User: What surface of the target does this binder cover? The target is a bacterial CENP-V/GFA domain-containing protein, and the binder is an antibody Fv.

Target: MLMDHHKGSCHCGQVRFEADVDIERITVCNCSICTKKGFLHHRVQPENFRLIAGEDKLATYQFGTMAAKHHFCPTCGVHVFTRPRAAPELYTINVRCVDDVDLNSDKLTFVDFDGRNWDKNVGKLG

Starting binder: VH: QVQLQESGPGLVKPSQTLSLTCSFSGFSLTTENVAVGWIRQPSGKGLEWLAHIAYNDKEHYNPSLKSRLTISKDTSKNQVSLKITSVTAADTAVYFCAHLSTLTLLFYYWGQGTLVTVSS VL: DIQMTQSTSSLSASVGDRVTITCRASQSIRYFANWYQQKPGKAVKLLIYYADYLYSGVPSRFSGSGSGTDYTLTISSLQQEDFATYFCQQNLRLPWTFGQGTKLEIK

Here is the predicted structure of the unmutated complex.
């Protein structure tokens, strides 16, 4: 039970969250929204995620099947977390929003996910 | 205008089942990240969280009462219900329902409470 | 389970006084302490969340502080409408738990 404790935010600071999660394996999805937004995904169990500020300011974007929910700060435009299509009971945080993660660290593994062929590949999400 | 109102039997005999209904307006339990919970207060004592049910049907129960509690919702009627089986005098309390966010886990809006007395 | 303790059950004060109500958690709750106000026959109100955030619409005379296990609610200049019972609560871990309450009475 000794997961790392992380704080994260949008750029303007109005939306803030905390997550207890070991950020080691980052998923990079090639689907249209992830490509345009530059999302770096990490799943978080719901009991390990807490929104700290900005609930009244948070906006939601959905498209296509409407299964995934993309939560962003409407003031600065930064996407903060997602309710993912494959596991809507979980959260997926945008690791770019995590304050203490060095994305250039050798300790991180980046794993590609082919979201353009989602139906074929959904079983590979971990 | 978010509003919640509790209704219940007022008086329940020991060993019976206590049934409570929370009727609310100004929000829907189909809305993402919304939940409704129950909190009780015995006379002259503190508050005790009992249970909550979320928009995604997830149910959470206080483990000290878990075997006796059932929470349910009727989203078309904007209602949440709580049942407590095998009641004793220790279940005499004011019962509140409250709106909470599953993202912040804060109880933003509460009803005014309803008194339930367990007595022979 | 995390127990929340408000060592003072009743506190007498006059309008205009500065009042401090304390709360101690049985283990660290980091800063996930919340404060609620209760008046008889009325809906409970959220005042302070996550130790020191003021909830929307709550007068600025209310403030909160603390971290770890020790938390305080402060009313900087007590008003007639502030006579009520105040509860601290933790929401770090289920079951969420409340303190016993501190009743603030007219001196």
């Amino acid at each position: 039970m000794l997961m790392d404790h992380h704080k994260g935010s949008c750029h303007c600071g109005q939306v803030r969250f905390e997550a207890d999660v070991d950020i080691e394996r980052i998923t990079v999805c090639n689907c249209s929204i992830c490509t345009k937004k530059g999302f770096l995904h990490h799943r978080v169990q719901p009991e390990n995620f807490r929104l700290i500020a900005g609930e009244d300011k948070l906006a939601t974007y959905q498209f296509g099947t409407m299964a995934a929910k993309h939560h962003f700060c409407p003031t600065c435009g930064v996407h903060v977390f997602t309710r993912p299509r494959a596991a809507p009971e979980l959260y997926t945080i945008n690791v770019r929003c995590v304050d203490d993660v060095d994305l250039n660290s050798d300790k991180l593994t980046f794993v590609d996910f082919d979201g353009r062929n989602w139906d074929k590949n959904v079983g590979k999400l971990g | 205008q978010v509003q919640l109102q509790e209704s219940g039997p007022g008086l329940v005999k020991p060993s019976q089942t206590l049934s409570l209904t929370c009727s609310f307006s100004g929000f829907s339990l189909t809305t993402e990240n919304v939940a409704v919970g129950w909190i009780r207060q015995p006379s002259g004592k503190g508050l005790e969280w009992l249970a909550h049910i979320a928009y995604n049907d997830k149910e959470h129960y206080n483990p000290s009462l878990k075997s006796r509690l059932t929470i349910s919702k009727d989203t078309s009627k904007n209602q949440v219900s709580l049942k407590i089986t095998s009641v004793t005098a220790a279940d005499t309390a004011v019962y509140f329902c409250a709106h909470l966010s599953t993202l912040t886990l804060l109880f933003y809006y509460w009803g005014q409470g309803t008194l339930v007395t367990v007595s022979s | 389970d995390i127990q929340m303790t408000q060592s003072t059950s009743s506190l007498s004060a006059s309008v205009g006084d500065r009042v401090t109500i304390t709360c101690r958690a049985s283990q660290s709750i980091r800063y996930f302490a919340n404060w609620y106000q209760q008046k008889p026959g009325k809906a409970v109100k959220l005042l302070i969340y996550y130790a020191d955030y003021l909830y929307s619409g709550v007068p600025s005379r209310f403030s909160g502080s603390g971290s770890g296990t020790d938390y305080t609610l402060t009313i900087s200049s007590l008003q007639q409408e502030d006579f009520a019972t105040y509860f601290c609560q933790q929401n770090l871990r289920l079951p969420w738990t409340f303190g016993q309450g501190t009743k603030l009475e007219i001196k």

Advisor: It covers a patch made mostly of strands. The target's F49, L51, I52, F81 and Y91 offer nonpolar surface among charged residues such as E18, R50, E55, K69 and R83. Every structure and outcome here is a computed prediction, not a laboratory measurement.

Binder residues are marked heavy-chain or light-chain, and numbering runs sequentially along each chain rather than by an antibody scheme. Each step mutates the parent, meaning the best design so far.

User: Is there any binding benefit from heavy-chain Y108F with light-chain R93Y?

Advisor: None, the pair is a predicted liability. Heavy-chain Y108 hydrogen-bonds to target E55, while light-chain R93 has no steady contact. Phenylalanine lacks the hydroxyl for that bond, a plausible cause, but the variant cannot be placed reliably and neither mutation is isolated.

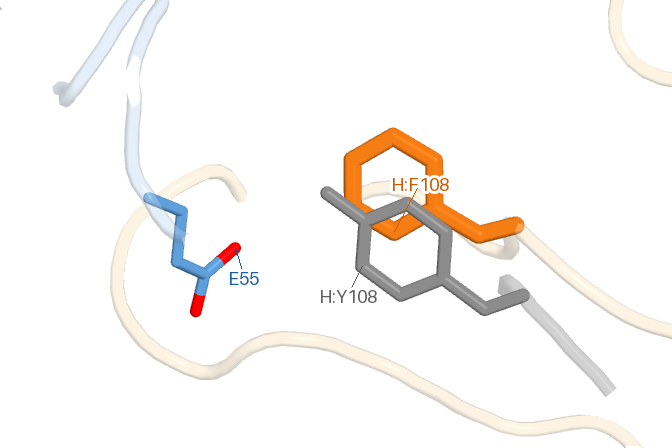
Heavy-chain Y108F beside target E55, with the old side chain gray, the new one orange and the target blue. Throughout, dashed lines are the polar contacts of just the one model drawn; the text goes by what most predictions agree on, which may be fewer bonds.

User: Would you expect light-chain N91Q to loosen the hold?

Advisor: Yes, the predicted hold loosens greatly. Light-chain N91 hydrogen-bonds to target R50 through both backbone and side chain, whereas the variant has no dependable pose. Glutamine keeps the amide but adds a carbon, which suggests that reach matters here.

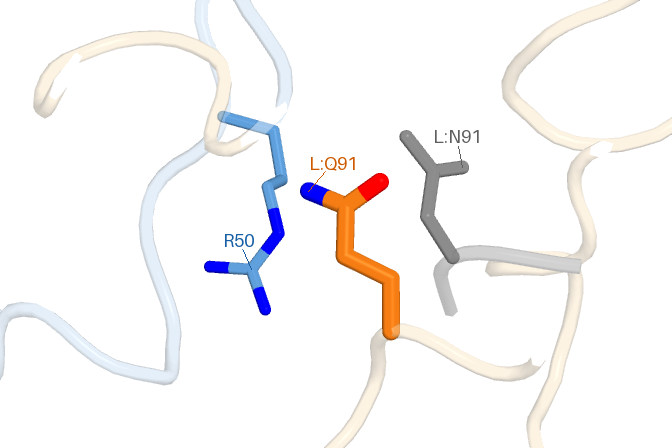
Light-chain N91Q beside target R50.

User: Is light-chain R30H with Y50L predicted to improve on the parent?

Advisor: No, it is a long way backward. Light-chain R30 hydrogen-bonds to target H5 and forms a salt bridge with D20. Light-chain Y50 lies against target R50 and I52 and bonds to the L51 backbone. The shorter replacements probably cannot keep these polar links, though their placement is uncertain.

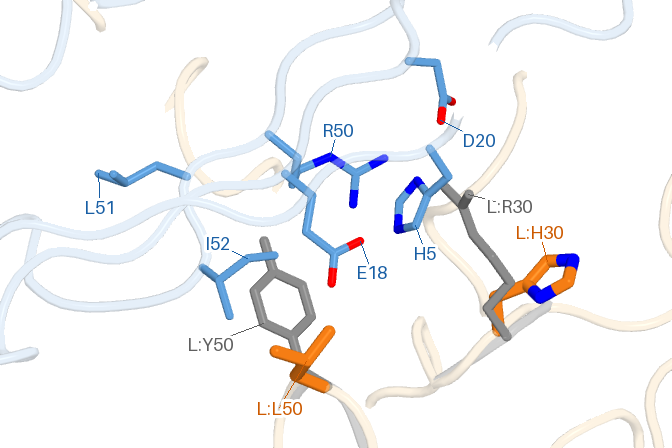
Light-chain Y50L and R30H laid onto the parent's pose, with target H5, E18, D20, R50, L51 and I52.

User: Does binding gain from heavy-chain L103N with light-chain Y31F?

Advisor: No, they are a serious predicted liability. Heavy-chain L103 nestles among target F49, L51, F81 and Y91 and pairs backbone to backbone with L51. Light-chain Y31 hydrogen-bonds to target E18. The variant finds no clear position, perhaps because asparagine suits that nonpolar cluster poorly, although the missing tyrosine hydroxyl may also count.

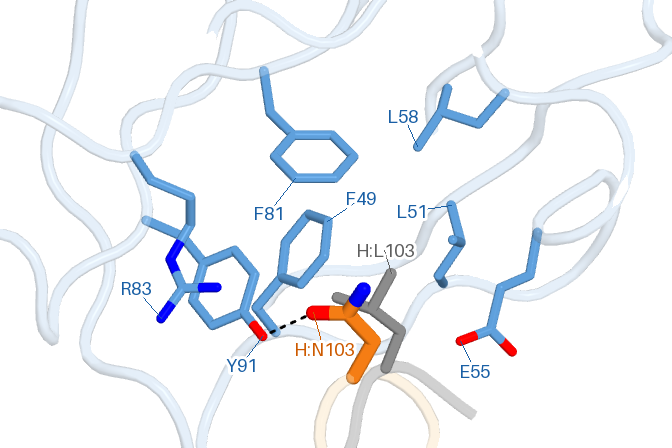
Heavy-chain L103N among target residues including F49, L51, F81 and Y91.

User: Would light-chain R30N with N91E weaken the grip?

Advisor: Yes, sharply, in the prediction. Asparagine at light-chain 30 gives up the charge that pairs with target D20. Glutamate at light-chain 91 might seem a natural partner for target R50, but it is as long as glutamine and may share its problem. The new contacts are unresolved, and the starting design remains the parent.

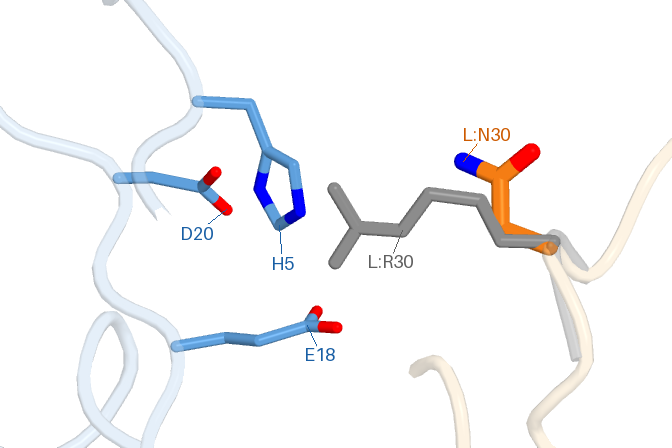
Light-chain R30N laid onto the parent's pose, near target H5, E18 and D20.

User: Does heavy-chain E32D with N33D come out ahead of the parent?

Advisor: Yes, it is a predicted improvement, and both mutations carry forward. In the parent's CDR-H1 loop, heavy-chain E32 forms salt bridges with target K69 and R83, while heavy-chain N33 only hydrogen-bonds to R83. Now heavy-chain D33 takes over those bridges and also touches and hydrogen-bonds to target Y91. The backbone of heavy-chain 30 to 32 engages target R83.

Some links go, including heavy-chain Y55 to target R83 and light-chain R30 to target D20. Added negative charge beside a basic patch plausibly outweighs them, but the credit belongs to the pair.

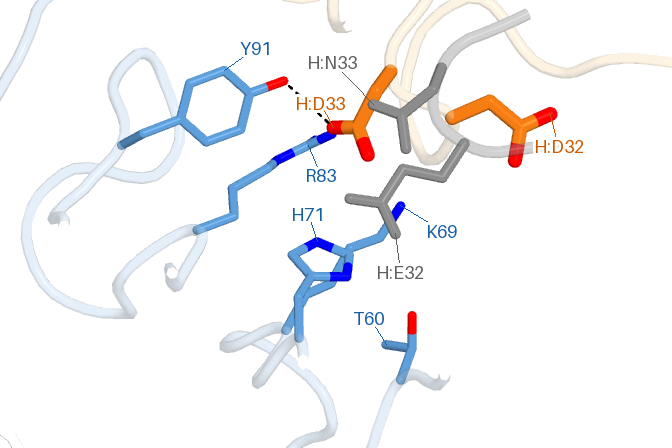
Heavy-chain N33D and E32D with target T60, K69, H71, R83 and Y91.

User: Any benefit from light-chain N91T?

Advisor: None, it is a major predicted liability. The parent's hydrogen bonds to target R50 give way to an uncertain pose. Threonine is polar, but short and branched, so polarity alone seems insufficient here.

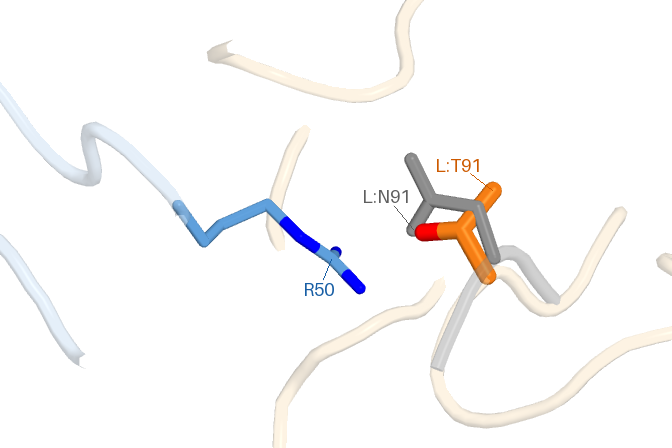
Light-chain N91T laid onto the parent's pose, beside target R50.

User: Would you expect heavy-chain L103K with light-chain Y50I to loosen the hold?

Advisor: Yes, the modelled hold is far looser. Lysine brings a charge to where leucine meets target L51, F81 and Y91. Isoleucine removes the ring lying against target R50 and I52, along with its hydroxyl. Either could be costly, and there is no trustworthy pose to separate them.

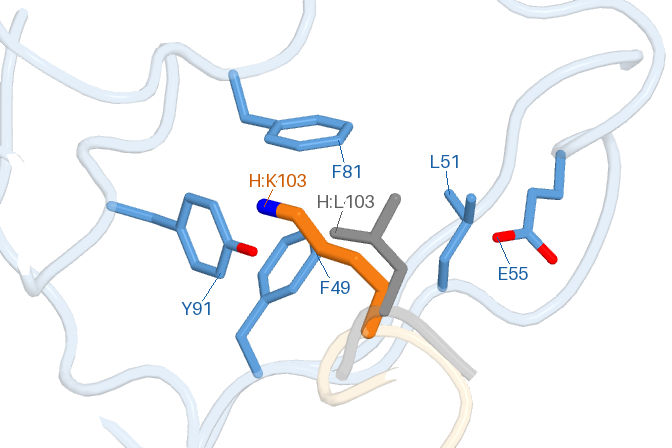
Heavy-chain L103K laid onto the parent's pose, among target F49, L51, E55, F81 and Y91.

User: Is light-chain F32Y predicted to be an improvement?

Advisor: Yes, and it joins the parent. This CDR-L1 ring still rests against target R50 and I52, and now also touches and hydrogen-bonds to E18. The added hydroxyl apparently gains a partner without sacrificing packing. Elsewhere, heavy-chain D32 gains salt bridges to target K69 and R83, and heavy-chain Y55 regains its bond to R83, while the backbone bonds from heavy-chain T30 and T31 disappear.

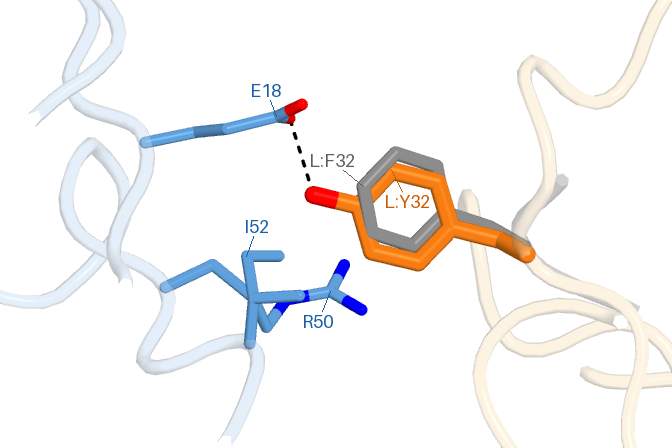
Light-chain F32Y with target E18, R50 and I52.

User: Does binding benefit from light-chain N91T with L92Y?

Advisor: No, the predicted cost is large. In the parent, both CDR-L3 residues hold target R50 through their backbones, and the variant's placement is unclear. Light-chain N91T is already damaging alone, so this step says little about the tyrosine.

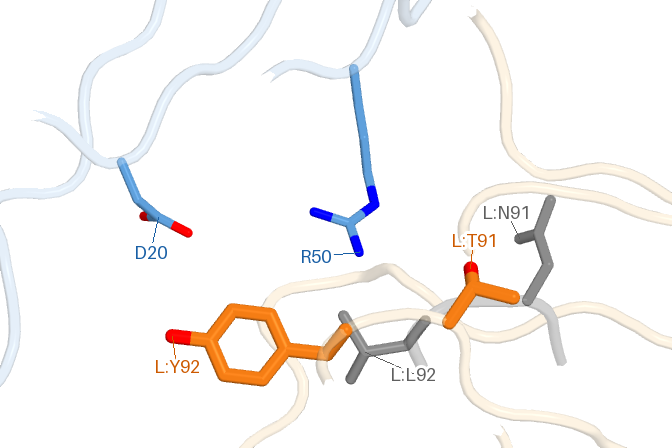
Light-chain L92Y and N91T near target D20 and R50.

User: Should light-chain R30T with Y53D slacken the hold?

Advisor: Yes, it is computed to slacken greatly. Light-chain R30 hydrogen-bonds to target H5, and light-chain Y53 bonds to target R16 while covering A53. Aspartate could in principle pair with arginine, but both replacements may be too short to reach these partners. No reliable pose confirms that.

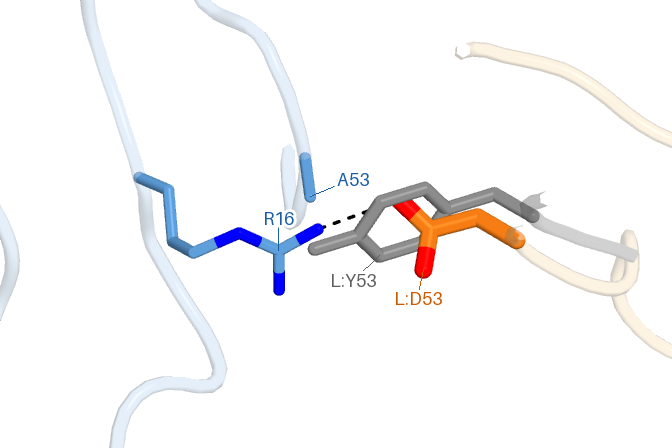
Light-chain Y53D beside target R16 and A53.

User: Does light-chain Y31E with L92Y improve on the parent?

Advisor: Yes, a predicted improvement, and both are kept. The local contacts do not explain it: light-chain 31 has no steady contact before or after, and light-chain 92 trades a backbone bond to target R50 for a glancing touch.

The gain may be indirect. Salt bridges appear from heavy-chain K58 to target E47 and from light-chain R30 to target E18, and heavy-chain L103 reaches target E55. Against that, light-chain Y32 leaves target I52 and light-chain Y50 loses a bond to target E18.

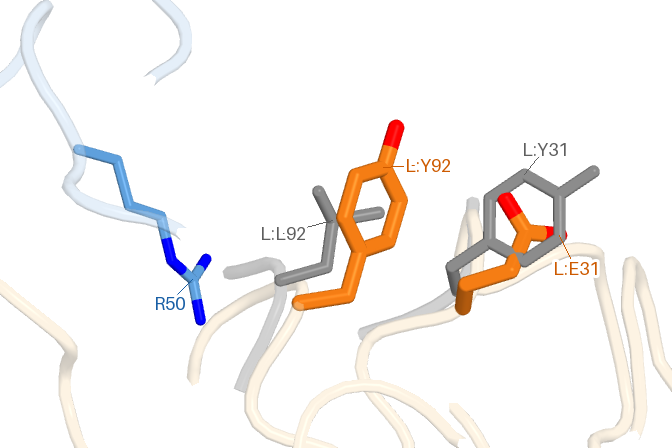
Light-chain L92Y and Y31E with target R50.

User: Any binding benefit from heavy-chain T104H with light-chain Y32Q?

Advisor: None, they are a severe predicted liability. Heavy-chain T104 fits against target L51 and E55 and hydrogen-bonds to the latter, while light-chain Y32 spans target E18 and R50. Histidine may crowd its site, and glutamine offers no ring for packing, but the variant's arrangement is too uncertain to tell.

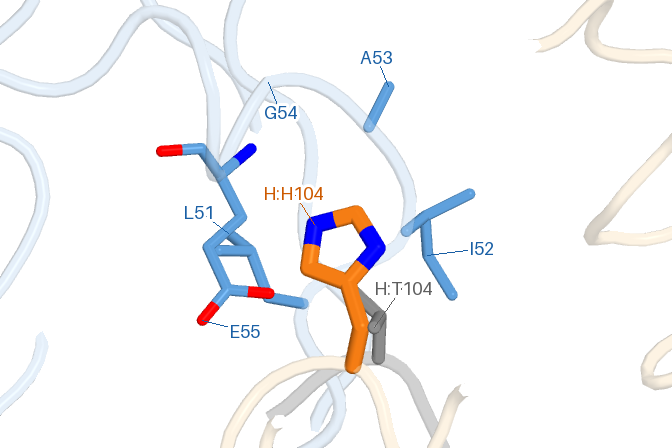
Heavy-chain T104H beside the target stretch from L51 to E55.

User: Would heavy-chain D32E with light-chain Y32F loosen the hold?

Advisor: Yes, restoring these starting residues loosens the predicted hold a great deal. Heavy-chain E32 still bridges to target K69 and R83. Light-chain F32 keeps its packing but cannot hydrogen-bond to target E18, and the salt bridges to target E47 and E18 also vanish. The earlier gain from light-chain F32Y points to the hydroxyl, though the longer acid may contribute.

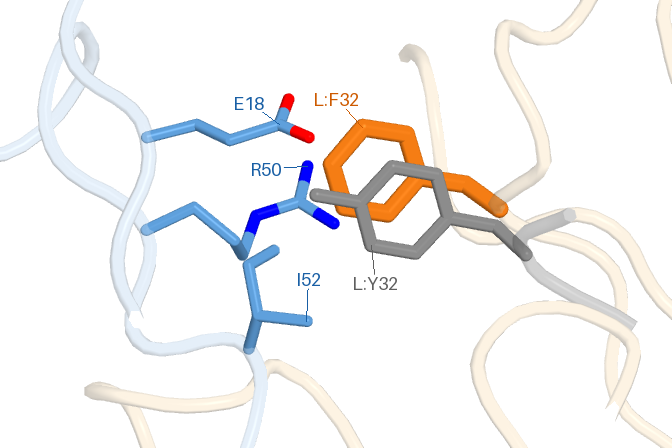
Light-chain Y32F with target E18, R50 and I52.

User: Is heavy-chain K58H with light-chain Y50I predicted to beat the parent?

Advisor: No, it falls far behind. Heavy-chain 58 loses its salt bridge to target E47, and the mostly neutral histidine only grazes target Q45 and E47. Light-chain I50 still meets target I52, but light-chain Y32 and Y49 lose their packing against target E18 and A53, respectively. The lost charge, the lost ring or both could be responsible.

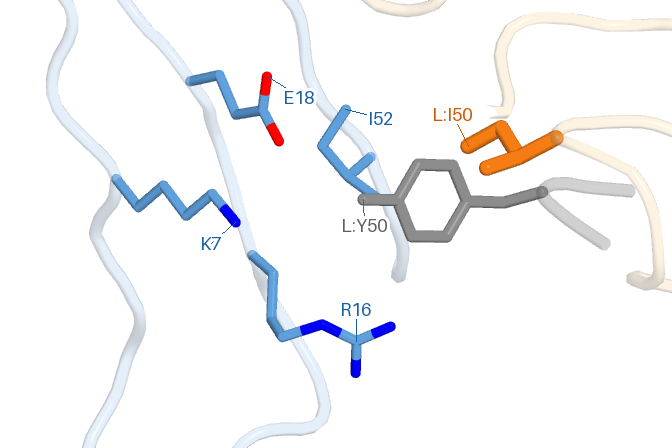
Light-chain Y50I with target K7, R16, E18 and I52.

User: Does light-chain Y50W bring any benefit?

Advisor: None, it is a large predicted liability. Tryptophan contacts target I52 just as tyrosine does, yet light-chain N91 loses its side-chain bond to target R50. The bigger ring may disturb its surroundings, so being aromatic does not appear to be enough.

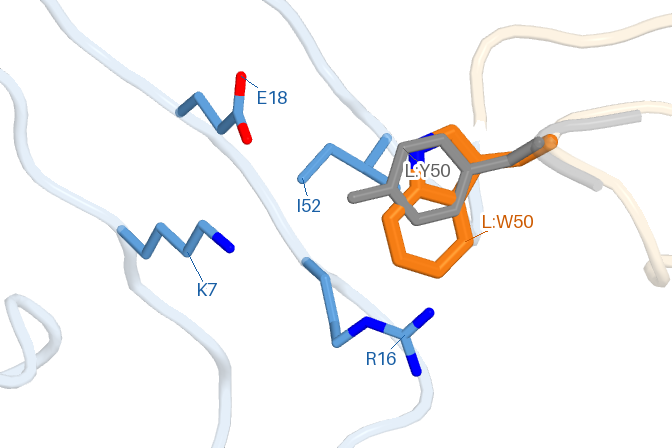
Light-chain Y50W with target K7, R16, E18 and I52.

User: Which design is best overall?

Advisor: The one carrying heavy-chain E32D and N33D with light-chain Y31E, F32Y and L92Y. It is predicted to be far better than the start, with a confidently modelled interface.

Final binder: VH: QVQLQESGPGLVKPSQTLSLTCSFSGFSLTTDDVAVGWIRQPSGKGLEWLAHIAYNDKEHYNPSLKSRLTISKDTSKNQVSLKITSVTAADTAVYFCAHLSTLTLLFYYWGQGTLVTVSS VL: DIQMTQSTSSLSASVGDRVTITCRASQSIREYANWYQQKPGKAVKLLIYYADYLYSGVPSRFSGSGSGTDYTLTISSLQQEDFATYFCQQNYRLPWTFGQGTKLEIK

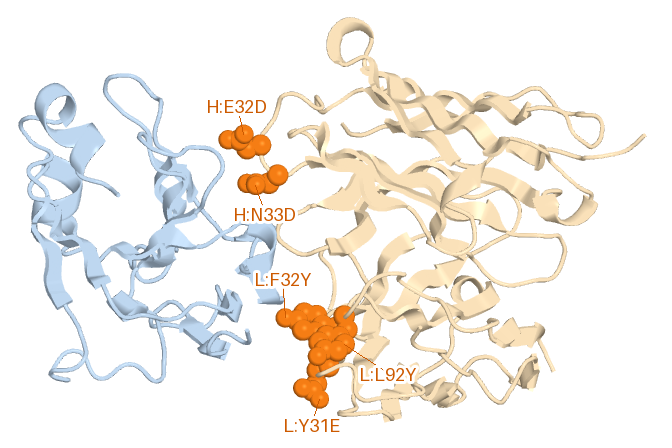
The final complex, with the target pale blue, the binder pale orange and side chains that differ from the start as orange spheres.

User: What does this target want from a binder?

Advisor: The predictions favor a nonpolar anchor with closely fitted polar contacts around it. Leucine at heavy-chain 103 sits among target F49, L51, F81 and Y91, while hydroxyls at heavy-chain 101, 104 and 108 serve target E55. Aspartates at heavy-chain 32 and 33 face the basic patch of target K69 and R83, and lysine at heavy-chain 58 meets target E47.

They also favor asparagine at light-chain 91 for target R50, arginine and tyrosine at light-chain 30 and 32 for target E18, and tyrosines at light-chain 50 and 53 over target I52 and A53.

The clearest things to avoid are glutamine or threonine at light-chain 91 and tryptophan at light-chain 50. Paired mutations also argue, less directly, against making the anchor polar or charged, removing bonded hydroxyls and shortening light-chain R30. Even a chemically similar replacement can carry a large predicted cost when its length or shape differs.